Engineer: The target is a nucleoid-associated protein of the YbaB/EbfC family from Micromonosporaceae, and the binder is a 64-residue minibinder. The site mixes its chemistry. One part is a helix face where isoleucines sit beside threonine, glutamine and arginine. The other is a strand with backbone groups open to pairing, next to a glycine-rich loop that carries another arginine. How can one small protein satisfy greasy patches, positive charges and bare backbone together?

Analyst: By matching each patch separately, and we can follow that mutation by mutation. Everything here is computed: the structures are models, and the verdicts come from a model's own score for the interface, not from a binding experiment.

Engineer: These are the sequences we start from, each numbered from its first residue.

Target: MGGPVTDAPKRTRAGEDDVAEYPALDRLEQLANSLDGLQSQMSRRIEELQAQPVELESESGAVRVAVDHGGRVDRVDITSRGMRYSPDQLGAEITGTIRRAQREATRRLQDSMREVLGNAADDYPLG

Starting binder, our first baseline: NNLSFESKDEDGKLRFIFTAEGRTAIFEEFDKDGKVVRKYKATVTPNDDDDDPSYTLDFKEIPL

The predicted pose of the binder on its target:
């Protein structure tokens, strides 16, 4: 006589809270929970960063740029001072300022992820 | 009508190419290995004479 078929794959469920009997499974479950929380925090932080593009002005005041945190250029403003530059000097001001803004966007993202990871390490030390 | 200039980093490596045609421009971004990584259509808007900034370039990424 065949027994009834369970509607789920065979699973081992401890009806007790003695987690010491399955230490590898406990560590995997803790890791999975920590990764879910980390993913949620990272998603929220990325949304916050996307609402705040990086805006920088060149040291000369010739240009102002806006970049997003993916490094894409959104806008370049050229001031009246910038219009007095030669084309080569203006190109250098634009390029240098974009690169600075891209580096700042990367730094802000890295700092945000470090903060998220630091909070996770304090709550769930992984190593 | 077609205006083009290049911008290079301190090592002489090409980082940006700007090519203008009328009130629009194509802006290409390169990595340190010479590979194009992004391409944009930039729309140039002159501001009023009394305002700073004098020109605003709005960038929209387009496919490579």
């Amino acid at each position: 006589m065949g027994g009834p078929v369970t509607d789920a794959p065979k699973r081992t469920r401890a009806g007790e809270d003695d987690v010491a009997e399955y230490p590898a499974l406990d560590r995997l479950e803790q890791l999975a929970n920590s990764l879910d929380g980390l993913q949620s925090q990272m998603s929220r932080r990325i949304e916050e960063l996307q609402a705040q593009p990086v805006e920088l002005e060149s040291e000369s005041g010739a240009v102002r740029v806006a970049v997003d945190h993916g490094g894409r250029v959104d806008r370049v403003d050229i001031t009246s001072r910038g219009m007095r530059y030669s084309p080569d000097q203006l190109g250098a001001e634009i390029t240098g300022t974009i690169r600075r803004a891209q580096r700042e966007a990367t730094r802000r993202l890295q700092d945000s992820m470090r903060e998220v990871l630091g909070n996770a390490a304090d709550d769930y030390p992984l190593g | 009508n077609n205006l083009s200039f290049e911008s290079k980093d301190e090592d002489g490596k090409l980082r940006f190419i700007f090519t203008a045609e009328g009130r629009t421009a194509i802006f290409e971004e390169f990595d340190k290995d010479g590979k194009v990584v992004r391409k944009y259509k930039a729309t140039v808007t002159p501001n009023d004479d009394d305002d700073d900034p004098s020109y605003t370039l709005d960038f929209k990424e387009i496919p490579l």

Engineer: The first design carries E21->K and Y55->M. Binder E21 has no steady contact with the target. Binder Y55, on the last strand, pairs through its backbone with target I78 and packs its ring on target M83. How would you characterise the impact on the bound state?

Analyst: It is predicted to be stabilised, so K21 and M55 join the baseline. M55 keeps the backbone pairing and now packs on both I78 and M83. A flexible, nonpolar side chain probably suits those two greasy neighbours. K21 still touches nothing, so its share is unknown.

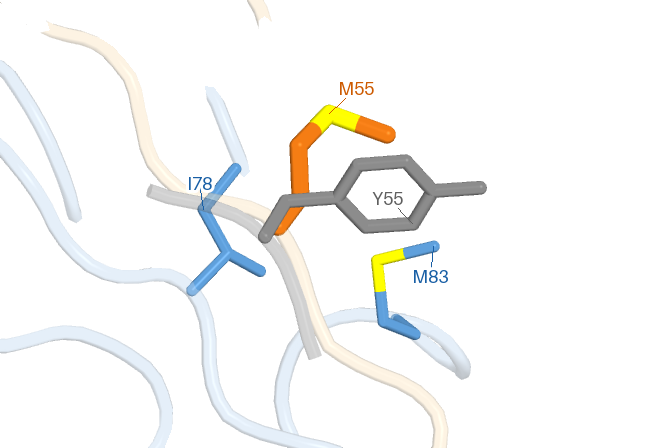
Close-up of Y55->M beside target I78 and M83, with the old side chain in gray, the new one in orange and the target's residues in blue. Each close-up shows one of several predicted models, with close polar atoms joined by dashes; the text follows the consensus of the predictions, so the two can differ.

Engineer: Next come F5->Y and D9->E. Binder F5 packs on target G91, A92 and T95 of the helix, while D9, in a loop, only grazes target R99. Claim: this variant and the baseline bind about equally. True or false?

Analyst: True, about equally, as far as the model can tell, and the baseline stays. Y5 keeps the old packing and adds D88; E9 forms a salt bridge with R99. Tyrosine is still an aromatic ring, which may be why the swap costs nothing, but the new contacts bring no visible gain either.

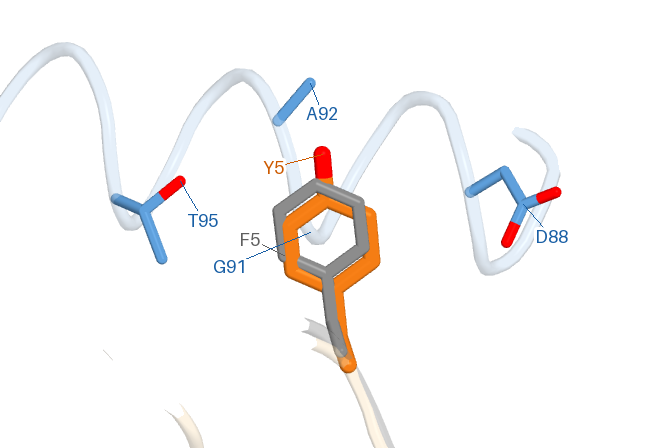
Close-up of F5->Y with target D88, G91, A92 and T95.

Engineer: Now R15->I with F16->N, both on the second strand. Binder R15 sits near target R99, like charge facing like charge. Binder F16 packs on target T95, I98 and R99. Does the pair reduce the binder's affinity?

Analyst: No, the predicted affinity stays about where it was, and the baseline is unchanged. I15 packs on R99, while N16 keeps only T95. Perhaps losing the like charge at 15 offsets the thinner packing at 16, but the pair can't show that.

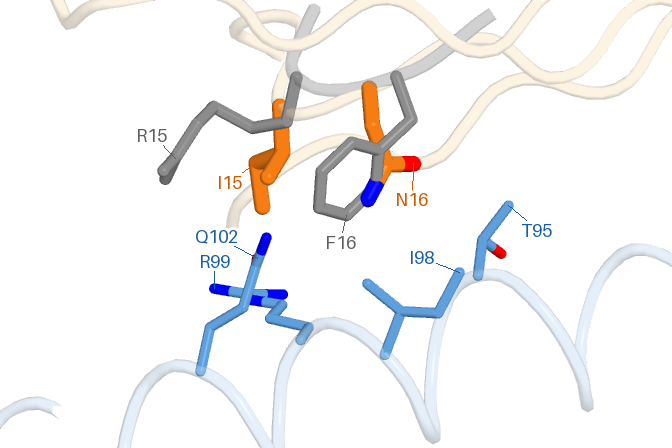
Close-up of R15->I and F16->N with target T95, I98, R99 and Q102.

Engineer: The next design has R38->Q and E61->N. Binder R38 packs on target R72 despite the matching charge, and binder E61 makes a salt bridge with that same R72. Statement: these mutations would impair recognition of the target. True?

Analyst: True; recognition is predicted to be impaired, and badly. The baseline stays. Q38 and N61 both hardly reach R72. I infer that this arginine needs a substantial partner, though the design doesn't say which of the two losses matters more.

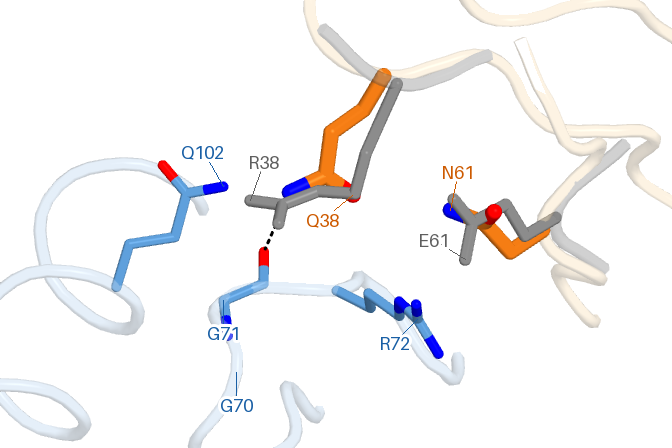
Close-up of R38->Q and E61->N with target G70, G71, R72 and Q102.

Engineer: F5->Y returns, this time with D52->N. Binder F5 has its helix packing, and D52, in a loop, hydrogen-bonds to target S80. What happens to the bound state?

Analyst: It is essentially unaltered in the prediction, so nothing is carried forward. Y5 again covers G91, A92 and T95 and reaches D88. N52 loses its hydrogen bond and merely brushes S80. That bond is probably worth little here, unless Y5 hides a small cost.

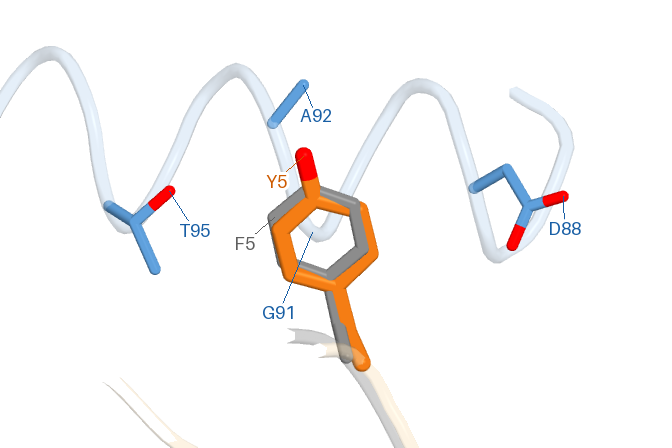
Close-up of F5->Y with target D88, G91, A92 and T95.

Engineer: Then Y40->Q and L57->Y. Binder Y40 packs on target R72 and V73, and its side chain hydrogen-bonds to the backbone of V73. Binder L57 pairs through its backbone with target V76 and packs on I78. Would this variant match the baseline?

Analyst: No; it is predicted to bind worse, and the baseline holds. Q40 keeps the hydrogen bond and the contact with R72 but no longer packs on V73. Y57 keeps both of leucine's contacts. The likelier cause is the missing ring against V73, though Y57 isn't cleared.

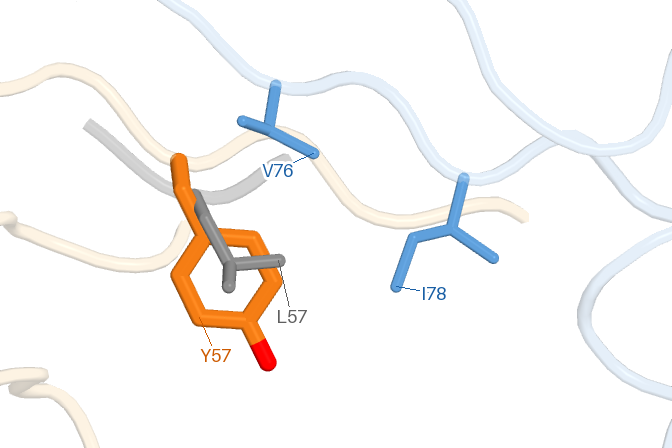
Close-up of L57->Y with target V76 and I78.

Engineer: F27->W and R38->T are next. Binder F27, on the third strand, packs on target I98, and R38 packs on target R72. Does this reduce affinity?

Analyst: Yes, the model expects weaker binding, so the baseline stands. W27 spreads over I94, T95 and I98, yet F16 loses I98 and E29 loses its hydrogen bond to target Q102. T38 has no steady contact. Threonine is short and uncharged, so losing the hold on R72 is a plausible cause, but W27 may share the blame.

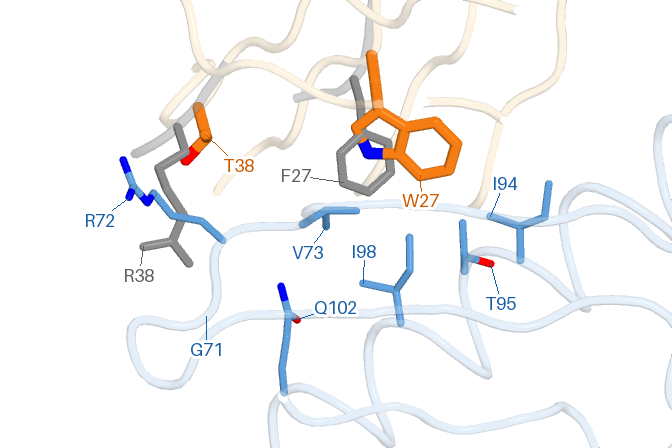
Close-up of F27->W and R38->T with target G71, R72, V73, I94, T95, I98 and Q102.

Engineer: What about E29->R with Y40->E? Binder E29 hydrogen-bonds to target Q102, and Y40 has the R72 and V73 contacts we discussed. Would recognition be impaired?

Analyst: It would, by a wide margin in the prediction, and the baseline is kept. The model can't place this variant with confidence, so there are no new contacts to read. One suspicion is that E40 puts a charge where an aromatic ring had packed on V73. R29 changes charge as well, so the two can't be separated.

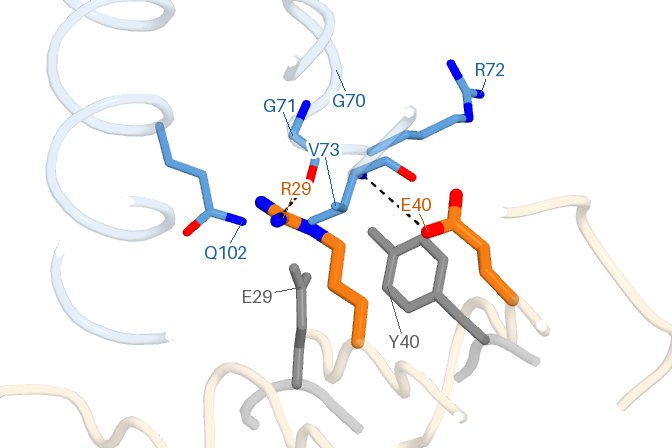
Close-up of E29->R and Y40->E with target G70, G71, R72, V73 and Q102.

Engineer: Now F5->K and F59->R. Binder F5 packs on the helix. Binder F59, near the end of the last strand, packs on target V73, D74, R75 and V76 and pairs through its backbone with D74. How does the bound state respond?

Analyst: It is predicted to be strongly destabilised, so both phenylalanines remain. Again no trustworthy pose emerges. Two nonpolar rings have become positive charges, which probably costs much of the greasy packing, but the result belongs to the pair.

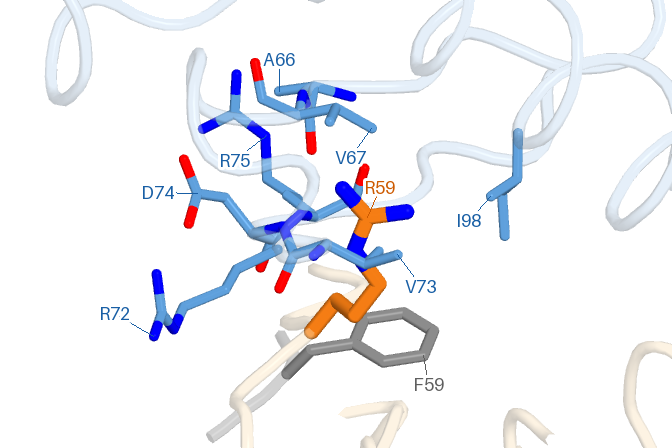
Close-up of F59->R, the variant laid onto the earlier design's pose, with target A66, V67, R72, V73, D74, R75 and I98.

Engineer: E29->S and R38->H follow. Binder E29 has its hydrogen bond to target Q102, and R38 its packing on R72. About equal to the baseline, true or false?

Analyst: False; the variant is predicted to bind far worse, and the baseline remains. The model doesn't settle on a binding pose. Both replacements are shorter than the originals, so lost reach toward Q102 and R72 is a reasonable guess, with no way to divide it between them.

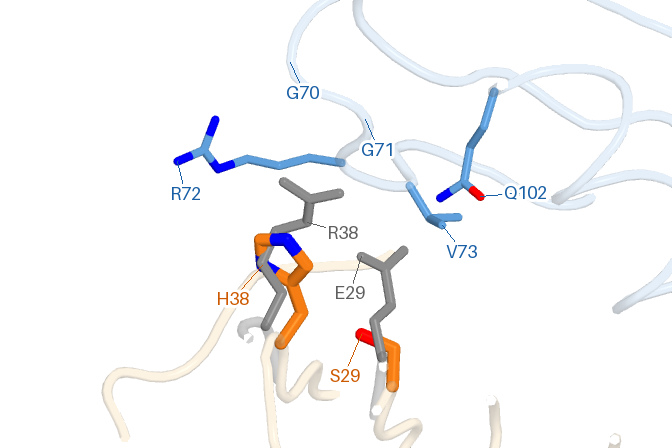
Close-up of E29->S and R38->H with target G70, G71, R72, V73 and Q102.

Engineer: The next design puts lysine at two places on the last strand, T56->K and D58->K. Binder T56 packs on target R75 and hydrogen-bonds to target D77, while D58 lightly touches D74 and R75. Is affinity reduced?

Analyst: Yes, drastically, according to the model, and neither lysine is kept. The binder shifts to a different pose in which neither has a steady contact. L57 loses I78, and F59 loses R75. Two added positive charges near R75 may repel it, though either lysine could be the main problem.

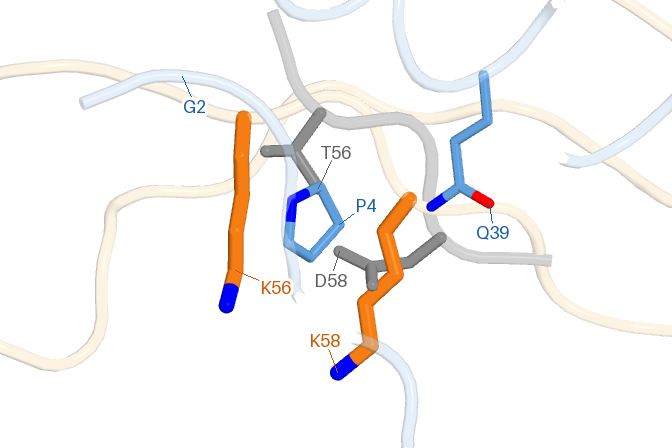
Close-up of T56->K and D58->K, the old binder laid onto the new pose, with target G2, P4 and Q39.

Engineer: R15->D and F59->I now. Binder R15 sits close to target R99 with the same charge, and F59 covers target V73 through V76. Statement: this would impair recognition. True?

Analyst: True, and the predicted loss is large; the baseline stands. No reliable pose is available. D15 would offer R99 an opposite charge, so I lean toward the loss of the aromatic ring at 59 as the cause. That is inference, since the mutations came together.

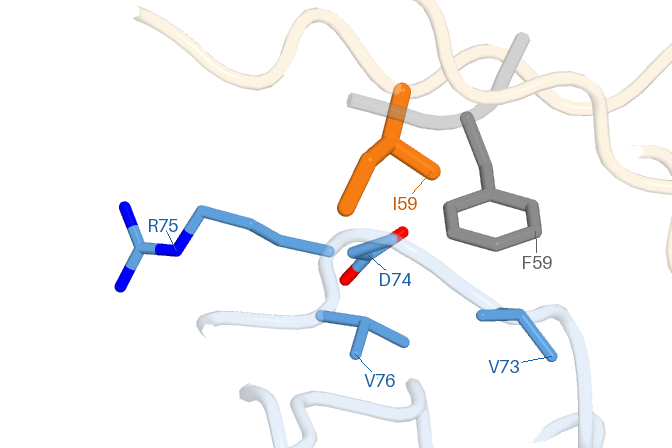
Close-up of F59->I, the variant laid onto the earlier design's pose, with target V73, D74, R75 and V76.

Engineer: Back to the arginine contact, with R38->L and E61->D. Binder R38 packs on target R72, and E61 forms the salt bridge to it. What is the effect on the bound state?

Analyst: A severe destabilisation is predicted, so R38 and E61 stay. L38 and D61 both lack steady contact with the target. Aspartate keeps the negative charge but is shorter, and leucine has no charge at all. Lost contact with R72 again looks likely, with the shares unresolved.

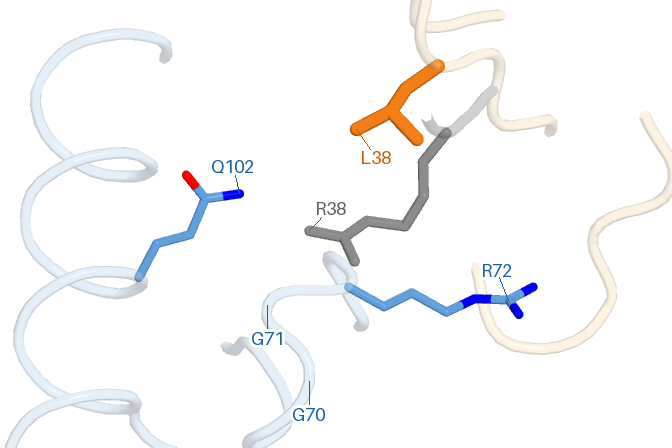
Close-up of R38->L with target G70, G71, R72 and Q102.

Engineer: R15->Q with F59->A. Binder R15 still faces target R99, and F59 still packs along the target strand. Do the variant and the baseline bind about equally?

Analyst: They don't; the variant is predicted to be much the weaker, and the baseline is unchanged. The model gives no dependable pose. Alanine is far too small to replace the phenylalanine ring over V73 to V76, which is my likeliest reason, though Q15 changed too.

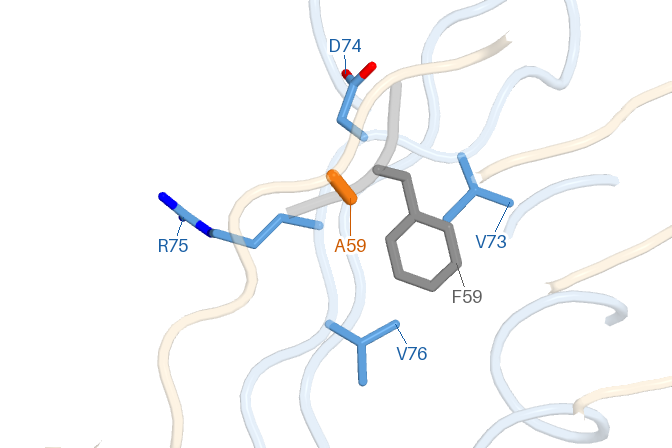
Close-up of F59->A, the variant laid onto the earlier design's pose, with target V73, D74, R75 and V76.

Engineer: Next, S7->I and M55->A. Binder S7, on the first strand, packs on target T95. Binder M55 pairs with I78 through its backbone and packs on I78 and M83. Does affinity fall?

Analyst: Yes, steeply in the prediction, so S7 and M55 are retained. Once more the pose is too uncertain to read. A55 has little side chain to cover I78 and M83, which may explain the drop, but bulky I7 could equally be at fault.

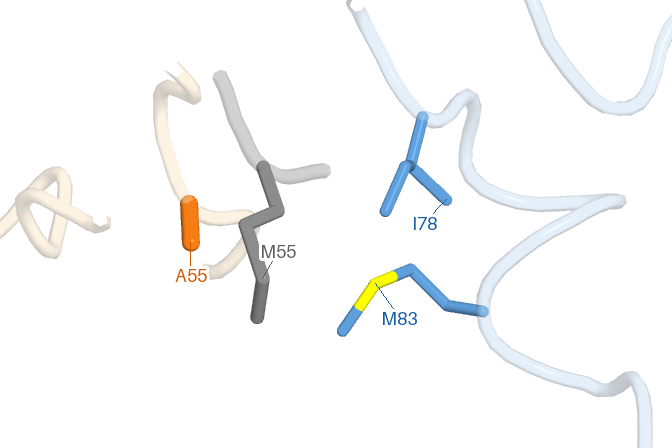
Close-up of M55->A, the variant laid onto the earlier design's pose, with target I78 and M83.

Engineer: S7->G and E61->K. Binder S7 packs on target T95, and E61 holds its salt bridge with target R72. Statement: this pair would impair recognition. True?

Analyst: Not true; recognition is predicted to improve, and G7 and K61 enter the baseline. G7 just skims G91 and T95. K61 packs on R72 even though the charges match. Elsewhere D9 now packs on R99 and R38 on G71. The contacts don't really explain the gain, because a salt bridge has been given up, and neither mutation can claim it alone.

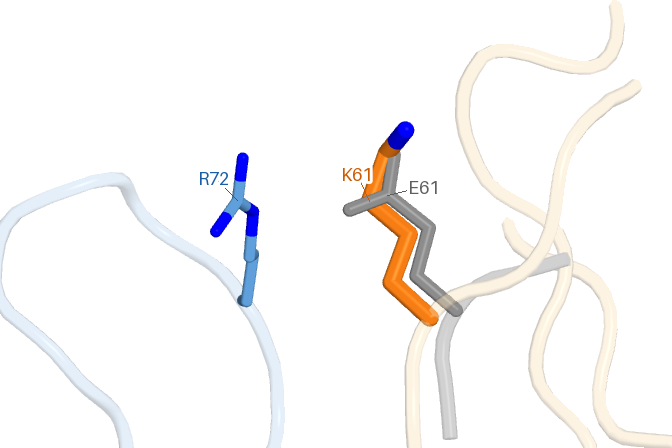
Close-up of E61->K with target R72.

Engineer: From that new baseline, G7->A and L57->I. Binder G7 only skims target G91 and T95, while L57 pairs through its backbone with V76 and packs on it. How is the bound state affected?

Analyst: It is heavily destabilised in the prediction, so G7 and L57 stay. A7 packs on T95, and I57 keeps the backbone pairing but loses its packing on V76. D9 also lets go of R99. These are small changes for so large a drop, and the contacts leave it unexplained.

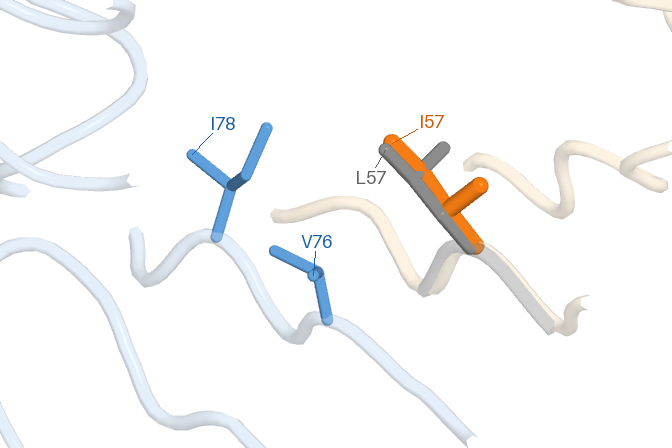
Close-up of L57->I with target V76 and I78.

Engineer: L57->I again, now with T24->K. Binder T24 has no steady contact with the target, and L57 has its pairing and packing at V76. Claim: this binds about as well as the baseline. True or false?

Analyst: True, about equally by the model's estimate, and the baseline is kept. I57 again has the pairing without the packing, and K24 touches nothing. So L57->I can be tolerated, which shifts suspicion for the previous drop toward G7->A, unless K24 is quietly compensating.

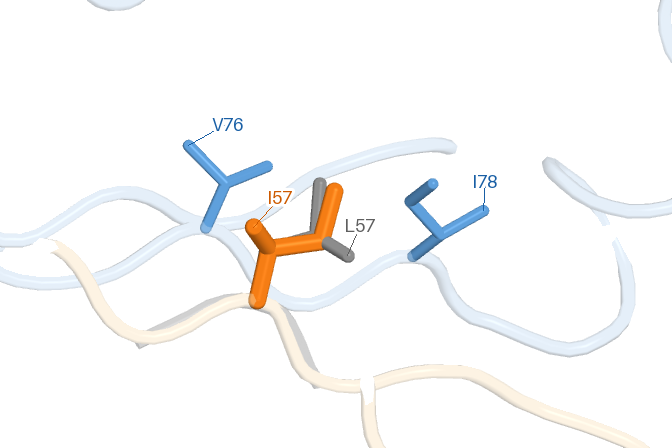
Close-up of L57->I with target V76 and I78.

Engineer: Which design stands as the overall best?

Analyst: The one carrying E21->K, Y55->M, S7->G and E61->K. It is predicted to bind far better than the starting design, with a confidently modelled interface. Real binding remains unknown.

Final binder: NNLSFEGKDEDGKLRFIFTAKGRTAIFEEFDKDGKVVRKYKATVTPNDDDDDPSMTLDFKKIPL

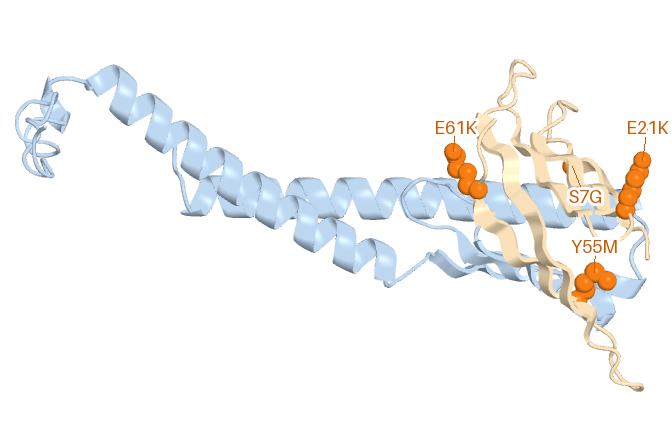
The whole final complex, target in pale blue and binder in pale orange, with the side chains that differ from the start shown as orange spheres.

Engineer: So what does this target want from a binder?

Analyst: The predictions favor an aromatic ring at binder 59, lying over target V73 to V76. Arginine, isoleucine and alanine there all came with large losses, though always beside a second mutation. They also favor arginine at binder 38, which packs on target R72 and, in the final model, hydrogen-bonds to the backbone of G70 and G71. Glutamine, threonine, histidine and leucine all coincided with weaker predicted binding, again never alone.

Engineer: And the rest of the last strand?

Analyst: At 55, a long nonpolar side chain fits I78 and M83: methionine arrived with a gain, alanine with a collapse. At 57, leucine is the safe choice and isoleucine can be tolerated. At 61, lysine is acceptable, so the salt bridge to R72 isn't essential. Avoid paired lysines at 56 and 58, close to R75.

Engineer: What about the helix side and the remaining positions?

Analyst: Keep an aromatic ring at 5, where phenylalanine and tyrosine look interchangeable; lysine appeared only in a failed pair. Glycine at 7 is the cautious choice, since isoleucine and alanine both sat in designs that fell far. Tyrosine at 40, phenylalanine at 27 and glutamate at 29 are best kept, though their individual worth is untested. Positions 9, 15, 16 and 52 seem more forgiving. In short, the predictions favor rings and greasy side chains over the nonpolar patches, a long arginine at the glycine-rich loop, and no new charge where a ring is packing.